Engineer: The target is the magnesium transporter MgtE intracellular domain-containing protein from Alcaligenes: MFRLNLFRSAPHNNALQDALRLAASRQRQGYLLELLQTHGAREFAYALNDLSGRTIENALSTLPTVERSQVLKHLSRRAKARLNDVEGFRYQPTHAVLTLPSFVM

The starting binder is a nanobody, numbered sequentially along its chain: QLQLVESGGGLVQAGGSLRLSCTASGRTSYMGWFRQGPGKEREFVALIYWNRGNTYYADSVKGRFTISRDNAKNTLYLQMNSLKSEDTAVYYCAFYRLDYGTLGVDIYWGKGTRVTVSS

Predicted starting complex, target first:
């Protein structure tokens, strides 16, 4: 008898988490914004919660000020602690006009 | 395989209204409408993120056009009001899928539906 485990519809953020890790490491600024627009700040932050402080810092450094603040609001306390331990980390406003996806050219 | 079928185009007088629809047969990250006028490049009209429903519009159509979706029917709509002769174009539905493995975006285009706005 197959149980929930076999047929579970998984609102997993495993794919999102892997994409965030990869996009942050490759400095894919536009793609990080697409992920944020697609998933929203809460899901985006949830996917960041288990990542290293450096990865979280890399992901956040590309976001406009409003979007960065929204994601930070939803980060776990432990994730925030790891972020604050990143040497040289200073939360700076970035200037970006959030616009249409550039159609990811 | 993914298929996009547009409908709702036609001839309409300036100031009139039309509603375009586009039915997709697969999962999408976001969908949009583009148009190509006579002798012009294809241009963006409107976009909607499928799950969250947030929308974006070209400046030329803001306040006149409304993009929406029906999740149950997998159908995208474009309500076009206060139509102008400049809105004459072939309108294309576009389906976007994020490819998380490659950090790419796959784009699928419909065949287009013609809208003619007479003065």
């Amino acid at each position: 008898m197959f149980r929930l485990n076999l047929f579970r519809s998984a609102p997993h953020n495993n794919a999102l988490q892997d994409a965030l890790r990869l996009a942050a490491s490759r400095q894919r600024q536009g793609y990080l914004l697409e992920l944020l627009q697609t998933h929203g700040a809460r899901e985006f932050a949830y996917a960041l919660n288990d990542l290293s402080g450096r990865t979280i810092e890399n992901a956040l450094s590309t976001l406009p000020t409003v979007e960065r603040s929204q994601v930070l609001k939803h980060l776990s306390r432990r994730a925030k602690a790891r972020l604050n331990d990143v040497e040289g980390f200073r939360y700076q406003p970035t200037h970006a006009v959030l616009t249409l996806p550039s159609f990811v050219m | 395989q993914l298929q996009l079928v547009e409908s709702g185009g036609g001839l309409v007088q300036a100031g009139g209204s039309l509603r375009l629809s586009c039915t997709a047969s697969g999962r999408t990250s976001y969908m949009g409408w583009f148009r190509q006028g006579p002798g012009k490049e294809r241009e963006f009209v409107a976009l909607i993120y499928w799950n969250r429903g947030n929308t974006y519009y070209a400046d030329s159509v803001k306040g006149r056009f409304t993009i929406s979706r029906d999740n149950a029917k997998n159908t995208l709509y474009l309500q076009m009001n206060s139509l102008k002769s400049e809105d004459t174009a072939v309108y294309y539905c576009a389906f976007y899928r994020l490819d998380y493995g490659t950090l790419g975006v796959d784009i699928y285009w419909g065949k287009g539906t013609r809208v003619t706005v007479s003065s």

Analyst: All structures and outcomes here are computed predictions, with no experiment to confirm them.

Engineer: Binder Tyr30 rests against target Pro101. What's the verdict on p.Tyr30Ala?

Analyst: Favourable: predicted binding improves, and this mutant becomes the template. Ala30 only grazes target Leu100, but the pose shifts. Binder Arg52 gains a hydrogen bond to target Gln37 and binder Leu98 meets target Glu34 and Leu35, while binder Phe44 leaves target Leu100. Removing the ring may let the binder settle better against that helix.

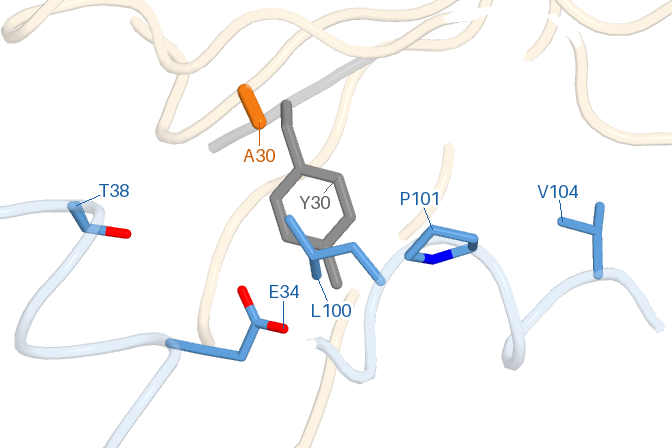
Position 30 in p.Tyr30Ala, with the old side chain gray, the new one orange, and target Glu34, Thr38, Leu100, Pro101 and Val104 blue. In every panel, a dashed line is a polar contact in that particular model; the text follows the consensus of the predictions, so the two can differ.

Engineer: Binder Ser29 touches target Thr38. Binder Leu103 lies among target Ala19, Leu22, Ala23, Arg28 and Tyr31, with a backbone hydrogen bond to that arginine. Is p.Ser29Lys+p.Leu103Phe bad news for predicted binding?

Analyst: Yes, it suffers greatly. No reliable pose emerges. A rigid ring may fit poorly where leucine sat, though the lysine could also be responsible.

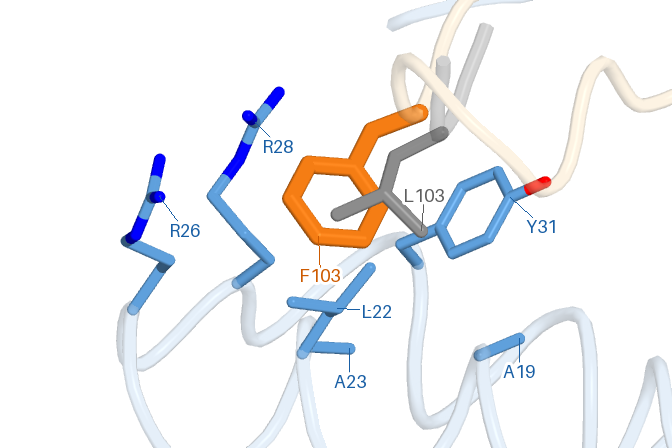
The p.Leu103Phe site with target Ala19, Leu22, Ala23, Arg28 and Tyr31.

Engineer: Binder Val105 contacts target Leu100 and Phe103. Is p.Val105Gly predicted to bind more tightly than the template?

Analyst: No, predicted binding is far weaker, and the binder's placement becomes uncertain. Glycine removes the hydrophobic side chain and probably loosens the loop too.

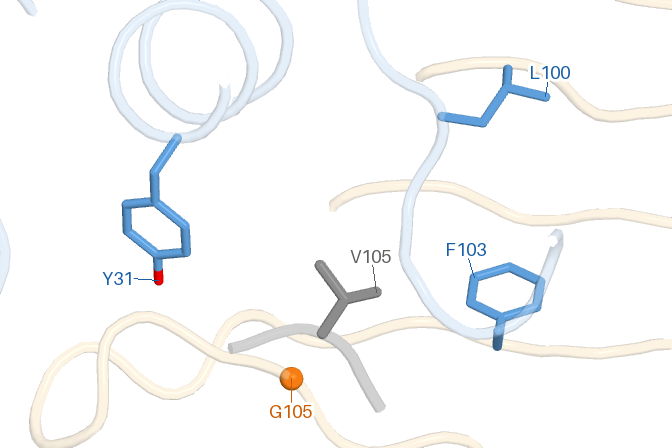
The p.Val105Gly site with target Tyr31, Leu100 and Phe103.

Engineer: Binder Asn51 grazes target Thr38, and binder Leu98 sits against target Tyr31, Glu34 and Leu35. Is p.Asn51His+p.Leu98Ile modelled as a stronger binder or a weaker one?

Analyst: A much weaker one, with no dependable pose. Isoleucine branches closer to the backbone than leucine and may fit this helix badly, but its effect can't be separated from the histidine's.

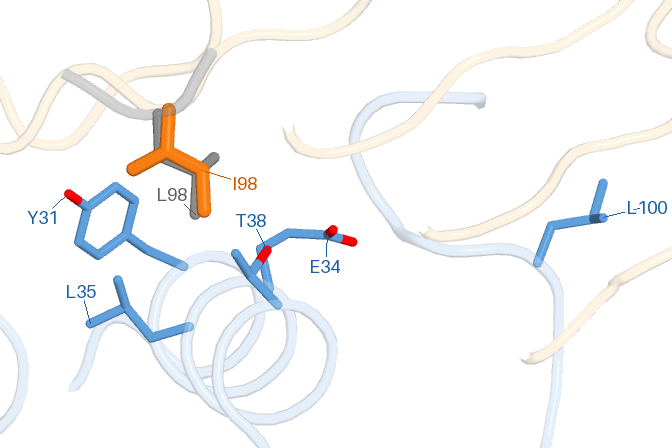
The p.Leu98Ile site with target Tyr31, Glu34, Leu35 and Thr38.

Engineer: Binder Val105 touches target Leu100 and Phe103, and binder Ile107 shares that phenylalanine. What's the verdict on p.Val105Gly+p.Ile107Tyr?

Analyst: Unfavourable, with far weaker predicted binding. The pose is unresolved. The glycine alone already causes a large loss, so all this shows about the tyrosine is that it offers no rescue.

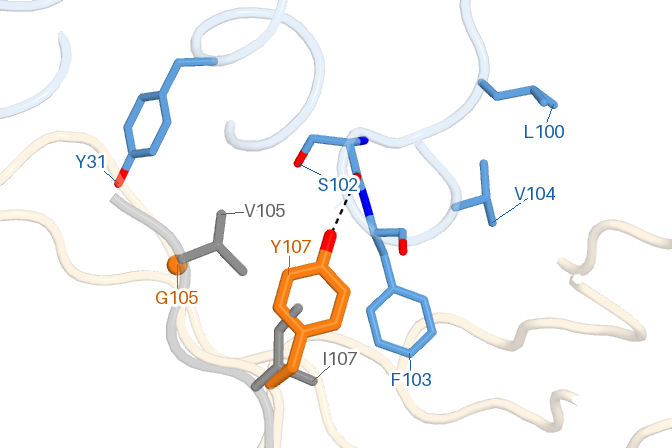
The p.Val105Gly+p.Ile107Tyr sites with target Tyr31, Leu100, Phe103 and Val104.

Engineer: Binder Arg52 hydrogen-bonds to target Gln37, and binder Tyr56 leans on the target's Leu98. Is p.Arg52His+p.Tyr56Ile bad news?

Analyst: Yes, predicted binding suffers. Binder His52 contacts target Gln37 and Gly40 without the hydrogen bond, and binder Ile56 only brushes target Thr99 and Pro101. Binder Phe44 regains target Leu100, and binder Tyr96 hydrogen-bonds to target Glu34. Losing the arginine's bond may outweigh those gains, though either mutation could contribute.

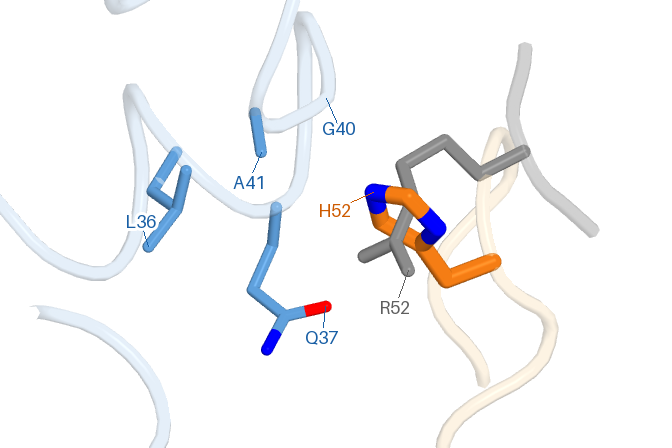
The p.Arg52His site with target Leu36, Gln37, Gly40 and Ala41.

Engineer: Binder Leu47 meets target Leu100 and Pro101, and binder Gly104 makes a backbone hydrogen bond to target Tyr31. Is p.Leu47Val+p.Gly104Met expected to bind more tightly?

Analyst: No, expected binding is far weaker. Binder Val47 keeps no consistent contact, and binder Met104 just skims target Tyr31. Binder Arg52 loses its bond to target Gln37, and binder Leu98 loses target Leu35. New contacts from binder Asn54 and Tyr56 to target Gln37, and binder Tyr96 to target Val104, don't compensate. Valine may be too short, or the loop may need glycine's flexibility.

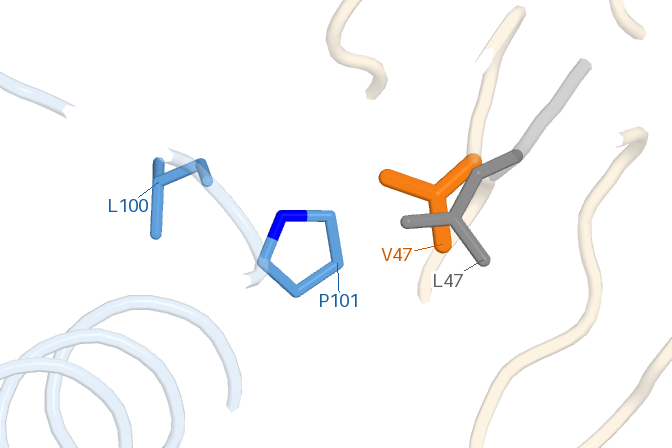
The p.Leu47Val site with target Leu100 and Pro101.

Engineer: Binder Thr28 has no lasting target contact, and binder Gly101 only brushes target Leu22. Which describes p.Thr28Pro+p.Gly101Ile in the prediction, stronger or weaker?

Analyst: A stronger predicted binder, and it becomes the template. Binder Pro28 still makes no regular contact, and binder Ile101 still just brushes target Leu22. Binder Tyr56 picks up target Leu100, while binder Ile107 loses target Phe103. These contacts don't explain the gain; either mutation might stiffen its loop helpfully.

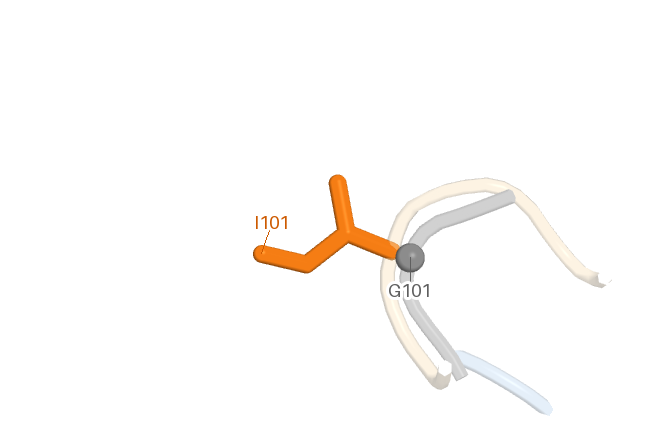
The p.Gly101Ile site, with no target residue near enough to draw.

Engineer: Binder Leu103 nestles among target Ala19, Leu22, Ala23, Arg28 and Tyr31. What's the verdict on p.Leu103Met?

Analyst: Unfavourable: predicted binding falls steeply. Methionine keeps the backbone hydrogen bond to target Arg28 but trades target Ala19 for Arg26. Binder Tyr100 loses target Leu16, although binder Ala30 gains target Phe103. The site seems to need leucine's compact, branched shape as well as its hydrophobicity.

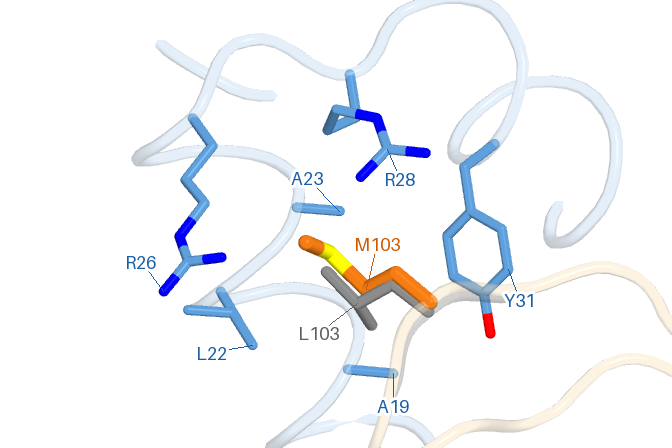
The p.Leu103Met site with target Ala19, Leu22, Ala23, Arg26, Arg28 and Tyr31.

Engineer: Binder Tyr100 lies against target Ala15, Leu16, Ala19, Leu35 and His39, hydrogen-bonding to the histidine. Binder Thr102 grazes target Arg28. Is p.Tyr100Ile+p.Thr102Glu bad news?

Analyst: Yes, modelled binding suffers badly, and no trustworthy pose remains. Isoleucine lacks both the broad ring and the hydroxyl, a plausible cause, though the added charge may matter too.

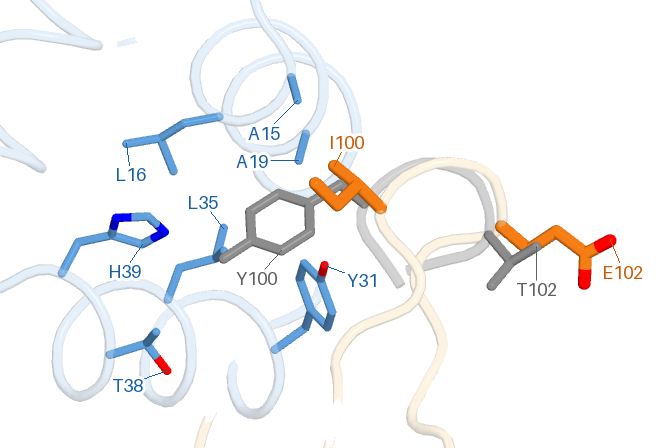
The p.Tyr100Ile+p.Thr102Glu mutant laid onto the template's pose, with target Ala15, Leu16, Ala19, Leu35 and His39.

Engineer: Binder Tyr56 now hydrogen-bonds to target Gln37 and touches target Leu100 and Pro101. Is p.Tyr56Ser predicted to bind more tightly?

Analyst: No, predicted binding is essentially unchanged, so the template stays. Serine gives up those contacts, and binder Tyr49 loses target Pro101. However, binder Phe44 takes up that proline, and binder Asn54 hydrogen-bonds to the backbone of target Gln37. Other residues apparently cover for the missing ring.

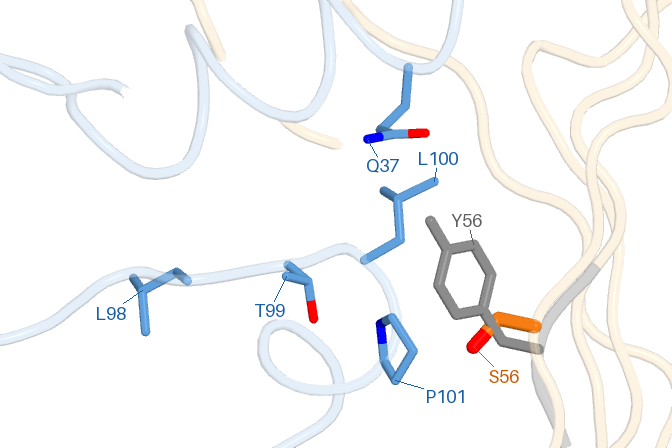
The p.Tyr56Ser site with target Gln37, Leu100 and Pro101.

Engineer: Binder Leu98 contacts target Tyr31, Glu34 and Leu35, while binder Tyr100 spans target Ala15, Leu16, Ala19 and Leu35 and bonds to target His39. Is p.Leu98Thr+p.Tyr100Phe a stronger or weaker predicted binder?

Analyst: A far weaker one, which can't be placed reliably. Threonine offers less hydrophobic surface, and phenylalanine lacks the hydroxyl for the histidine bond. Either loss could explain it.

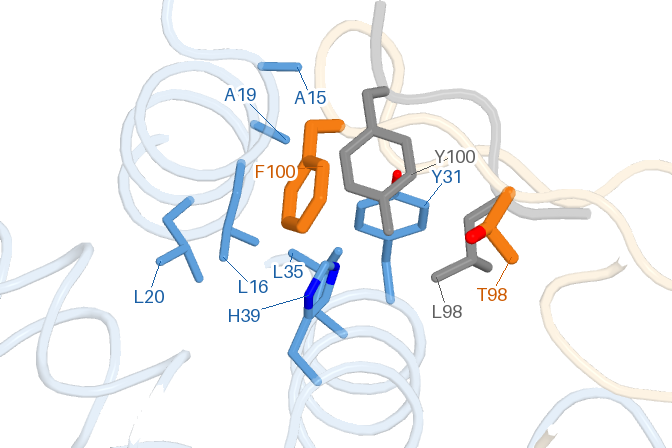
The p.Leu98Thr+p.Tyr100Phe mutant laid onto the template's pose, with target Leu16, Ala19, Tyr31, Leu35 and His39.

Engineer: Binder Tyr56 engages target Gln37, Leu100 and Pro101, and binder Leu98 engages target Tyr31, Glu34 and Leu35. What's the verdict on p.Tyr56Leu+p.Leu98Phe?

Analyst: Unfavourable, with much weaker computed binding and an uncertain pose. Since binder position 56 tolerates serine, crowding by the new phenylalanine is the likelier cause, though it isn't isolated.

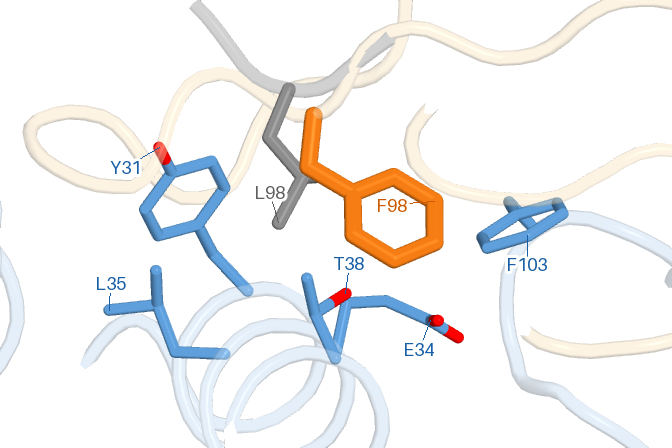
The p.Leu98Phe mutation laid onto the template's pose, with target Tyr31, Glu34, Leu35 and Thr38.

Engineer: Binder Leu98 and Leu103 share target Tyr31, the first also touching target Glu34 and Leu35, the second target Ala19, Leu22, Ala23 and Arg28. Is p.Leu98Met+p.Leu103Trp bad news?

Analyst: Yes, predicted binding drops sharply. There is no credible pose to inspect. Tryptophan may be too large for its site, and methionine may not reproduce leucine's fit.

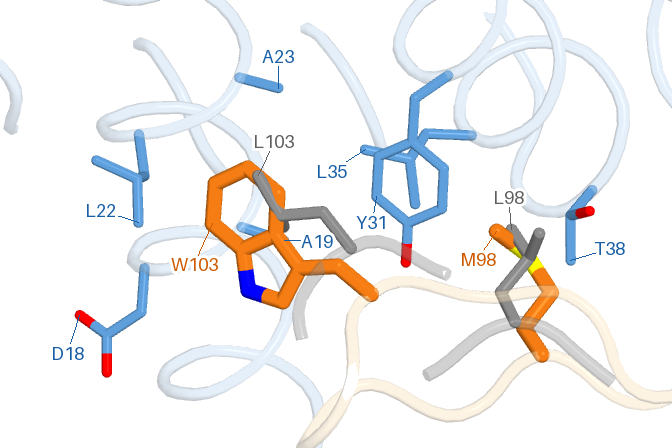
The p.Leu98Met+p.Leu103Trp sites with target Ala19, Leu22, Ala23, Tyr31 and Leu35.

Engineer: Binder Ala30 skims target Phe103, and binder Tyr56 bonds to target Gln37 and touches target Leu100 and Pro101. Is p.Ala30Ser+p.Tyr56Ser expected to bind more tightly?

Analyst: Yes, it is predicted to bind more tightly and becomes the template. Neither serine holds a persistent target contact. Binder Asn54 again bonds to the backbone of target Gln37, and binder Tyr49 loses target Pro101. Because p.Tyr56Ser alone is neutral, the gain seems to need binder Ser30, by itself or in combination. The contacts don't show why.

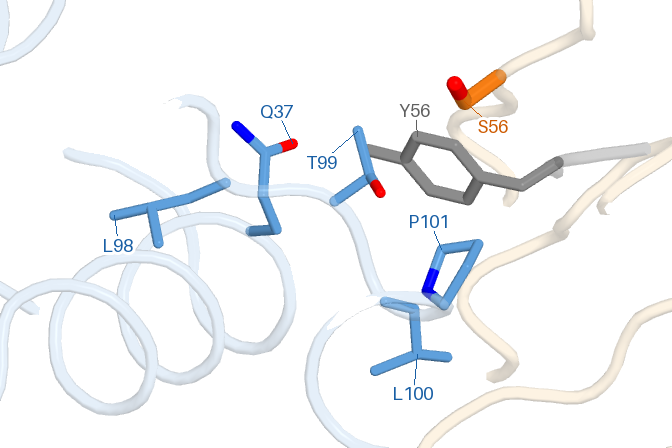
The p.Tyr56Ser site with target Gln37, Leu98, Thr99, Leu100 and Pro101.

Engineer: Binder Leu98 rests on target Tyr31, Glu34 and Leu35, and binder Asp99 makes a backbone hydrogen bond to that tyrosine. Is p.Leu98Gln+p.Asp99Trp modelled as stronger or weaker?

Analyst: Far weaker in the model, without a settled pose. Glutamine puts a polar amide against a largely hydrophobic patch, and the bulky tryptophan may distort the loop. Their shares are unknown.

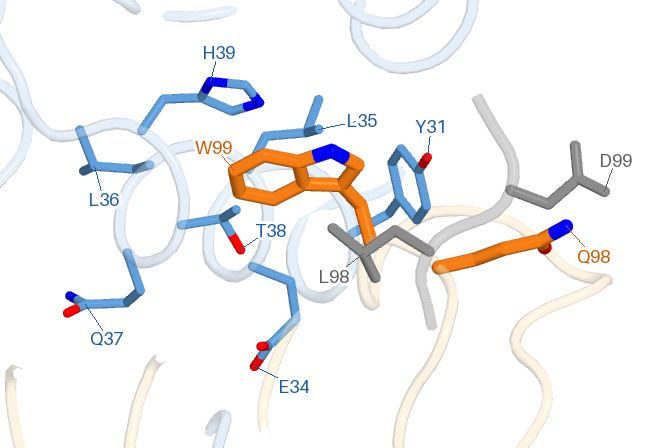
The p.Leu98Gln+p.Asp99Trp mutant laid onto the template's pose, with target Tyr31, Glu34, Leu35 and Thr38.

Engineer: Which design ranks highest overall?

Analyst: The one carrying p.Thr28Pro+p.Tyr30Ser+p.Tyr56Ser+p.Gly101Ile, which has a confidently modelled interface and far better predicted binding than the start: QLQLVESGGGLVQAGGSLRLSCTASGRPSSMGWFRQGPGKEREFVALIYWNRGNTSYADSVKGRFTISRDNAKNTLYLQMNSLKSEDTAVYYCAFYRLDYITLGVDIYWGKGTRVTVSS

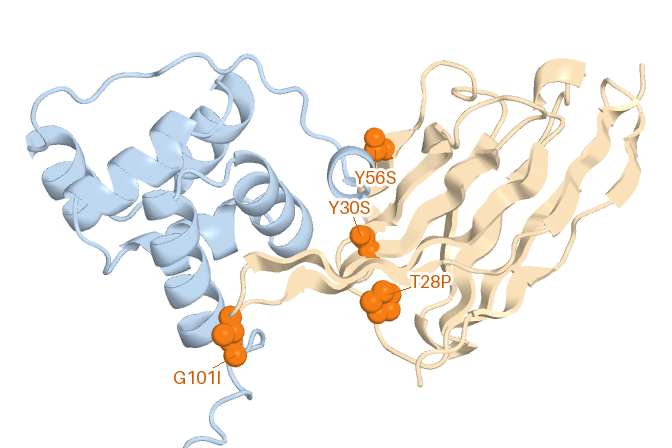
The whole final complex, with the target pale blue, the binder pale orange, and side chains that differ from the start as orange spheres.

Engineer: What does this target want from a binder?

Analyst: The predictions favour a closely fitted hydrophobic loop against the target's helices. That means binder Leu98 on target Tyr31, Glu34 and Leu35; binder Tyr100 across target Ala15, Leu16, Ala19 and Leu35, hydrogen-bonded to target His39; and binder Leu103 among target Ala19, Leu22, Ala23, Arg28 and Tyr31. Binder Val105 and Ile107 cover target Phe103, and backbone hydrogen bonds tie the loop to target Arg28 and Tyr31. Single mutations support keeping binder Leu103 and Val105, whereas the case for Leu98 and Tyr100 rests on paired ones.

Around that core, the favoured design has polar partners, with binder Tyr49 bonding to target Glu34 and binder Arg52 and Asn54 to target Gln37. On the binder, the predictions also favour a small residue at 30 and the Pro28 and Ile101 pair, while position 56 can do without its ring. They argue against stripping the side chain from 105, replacing Tyr100, or changing the size, branching or polarity of the leucines at 98 and 103.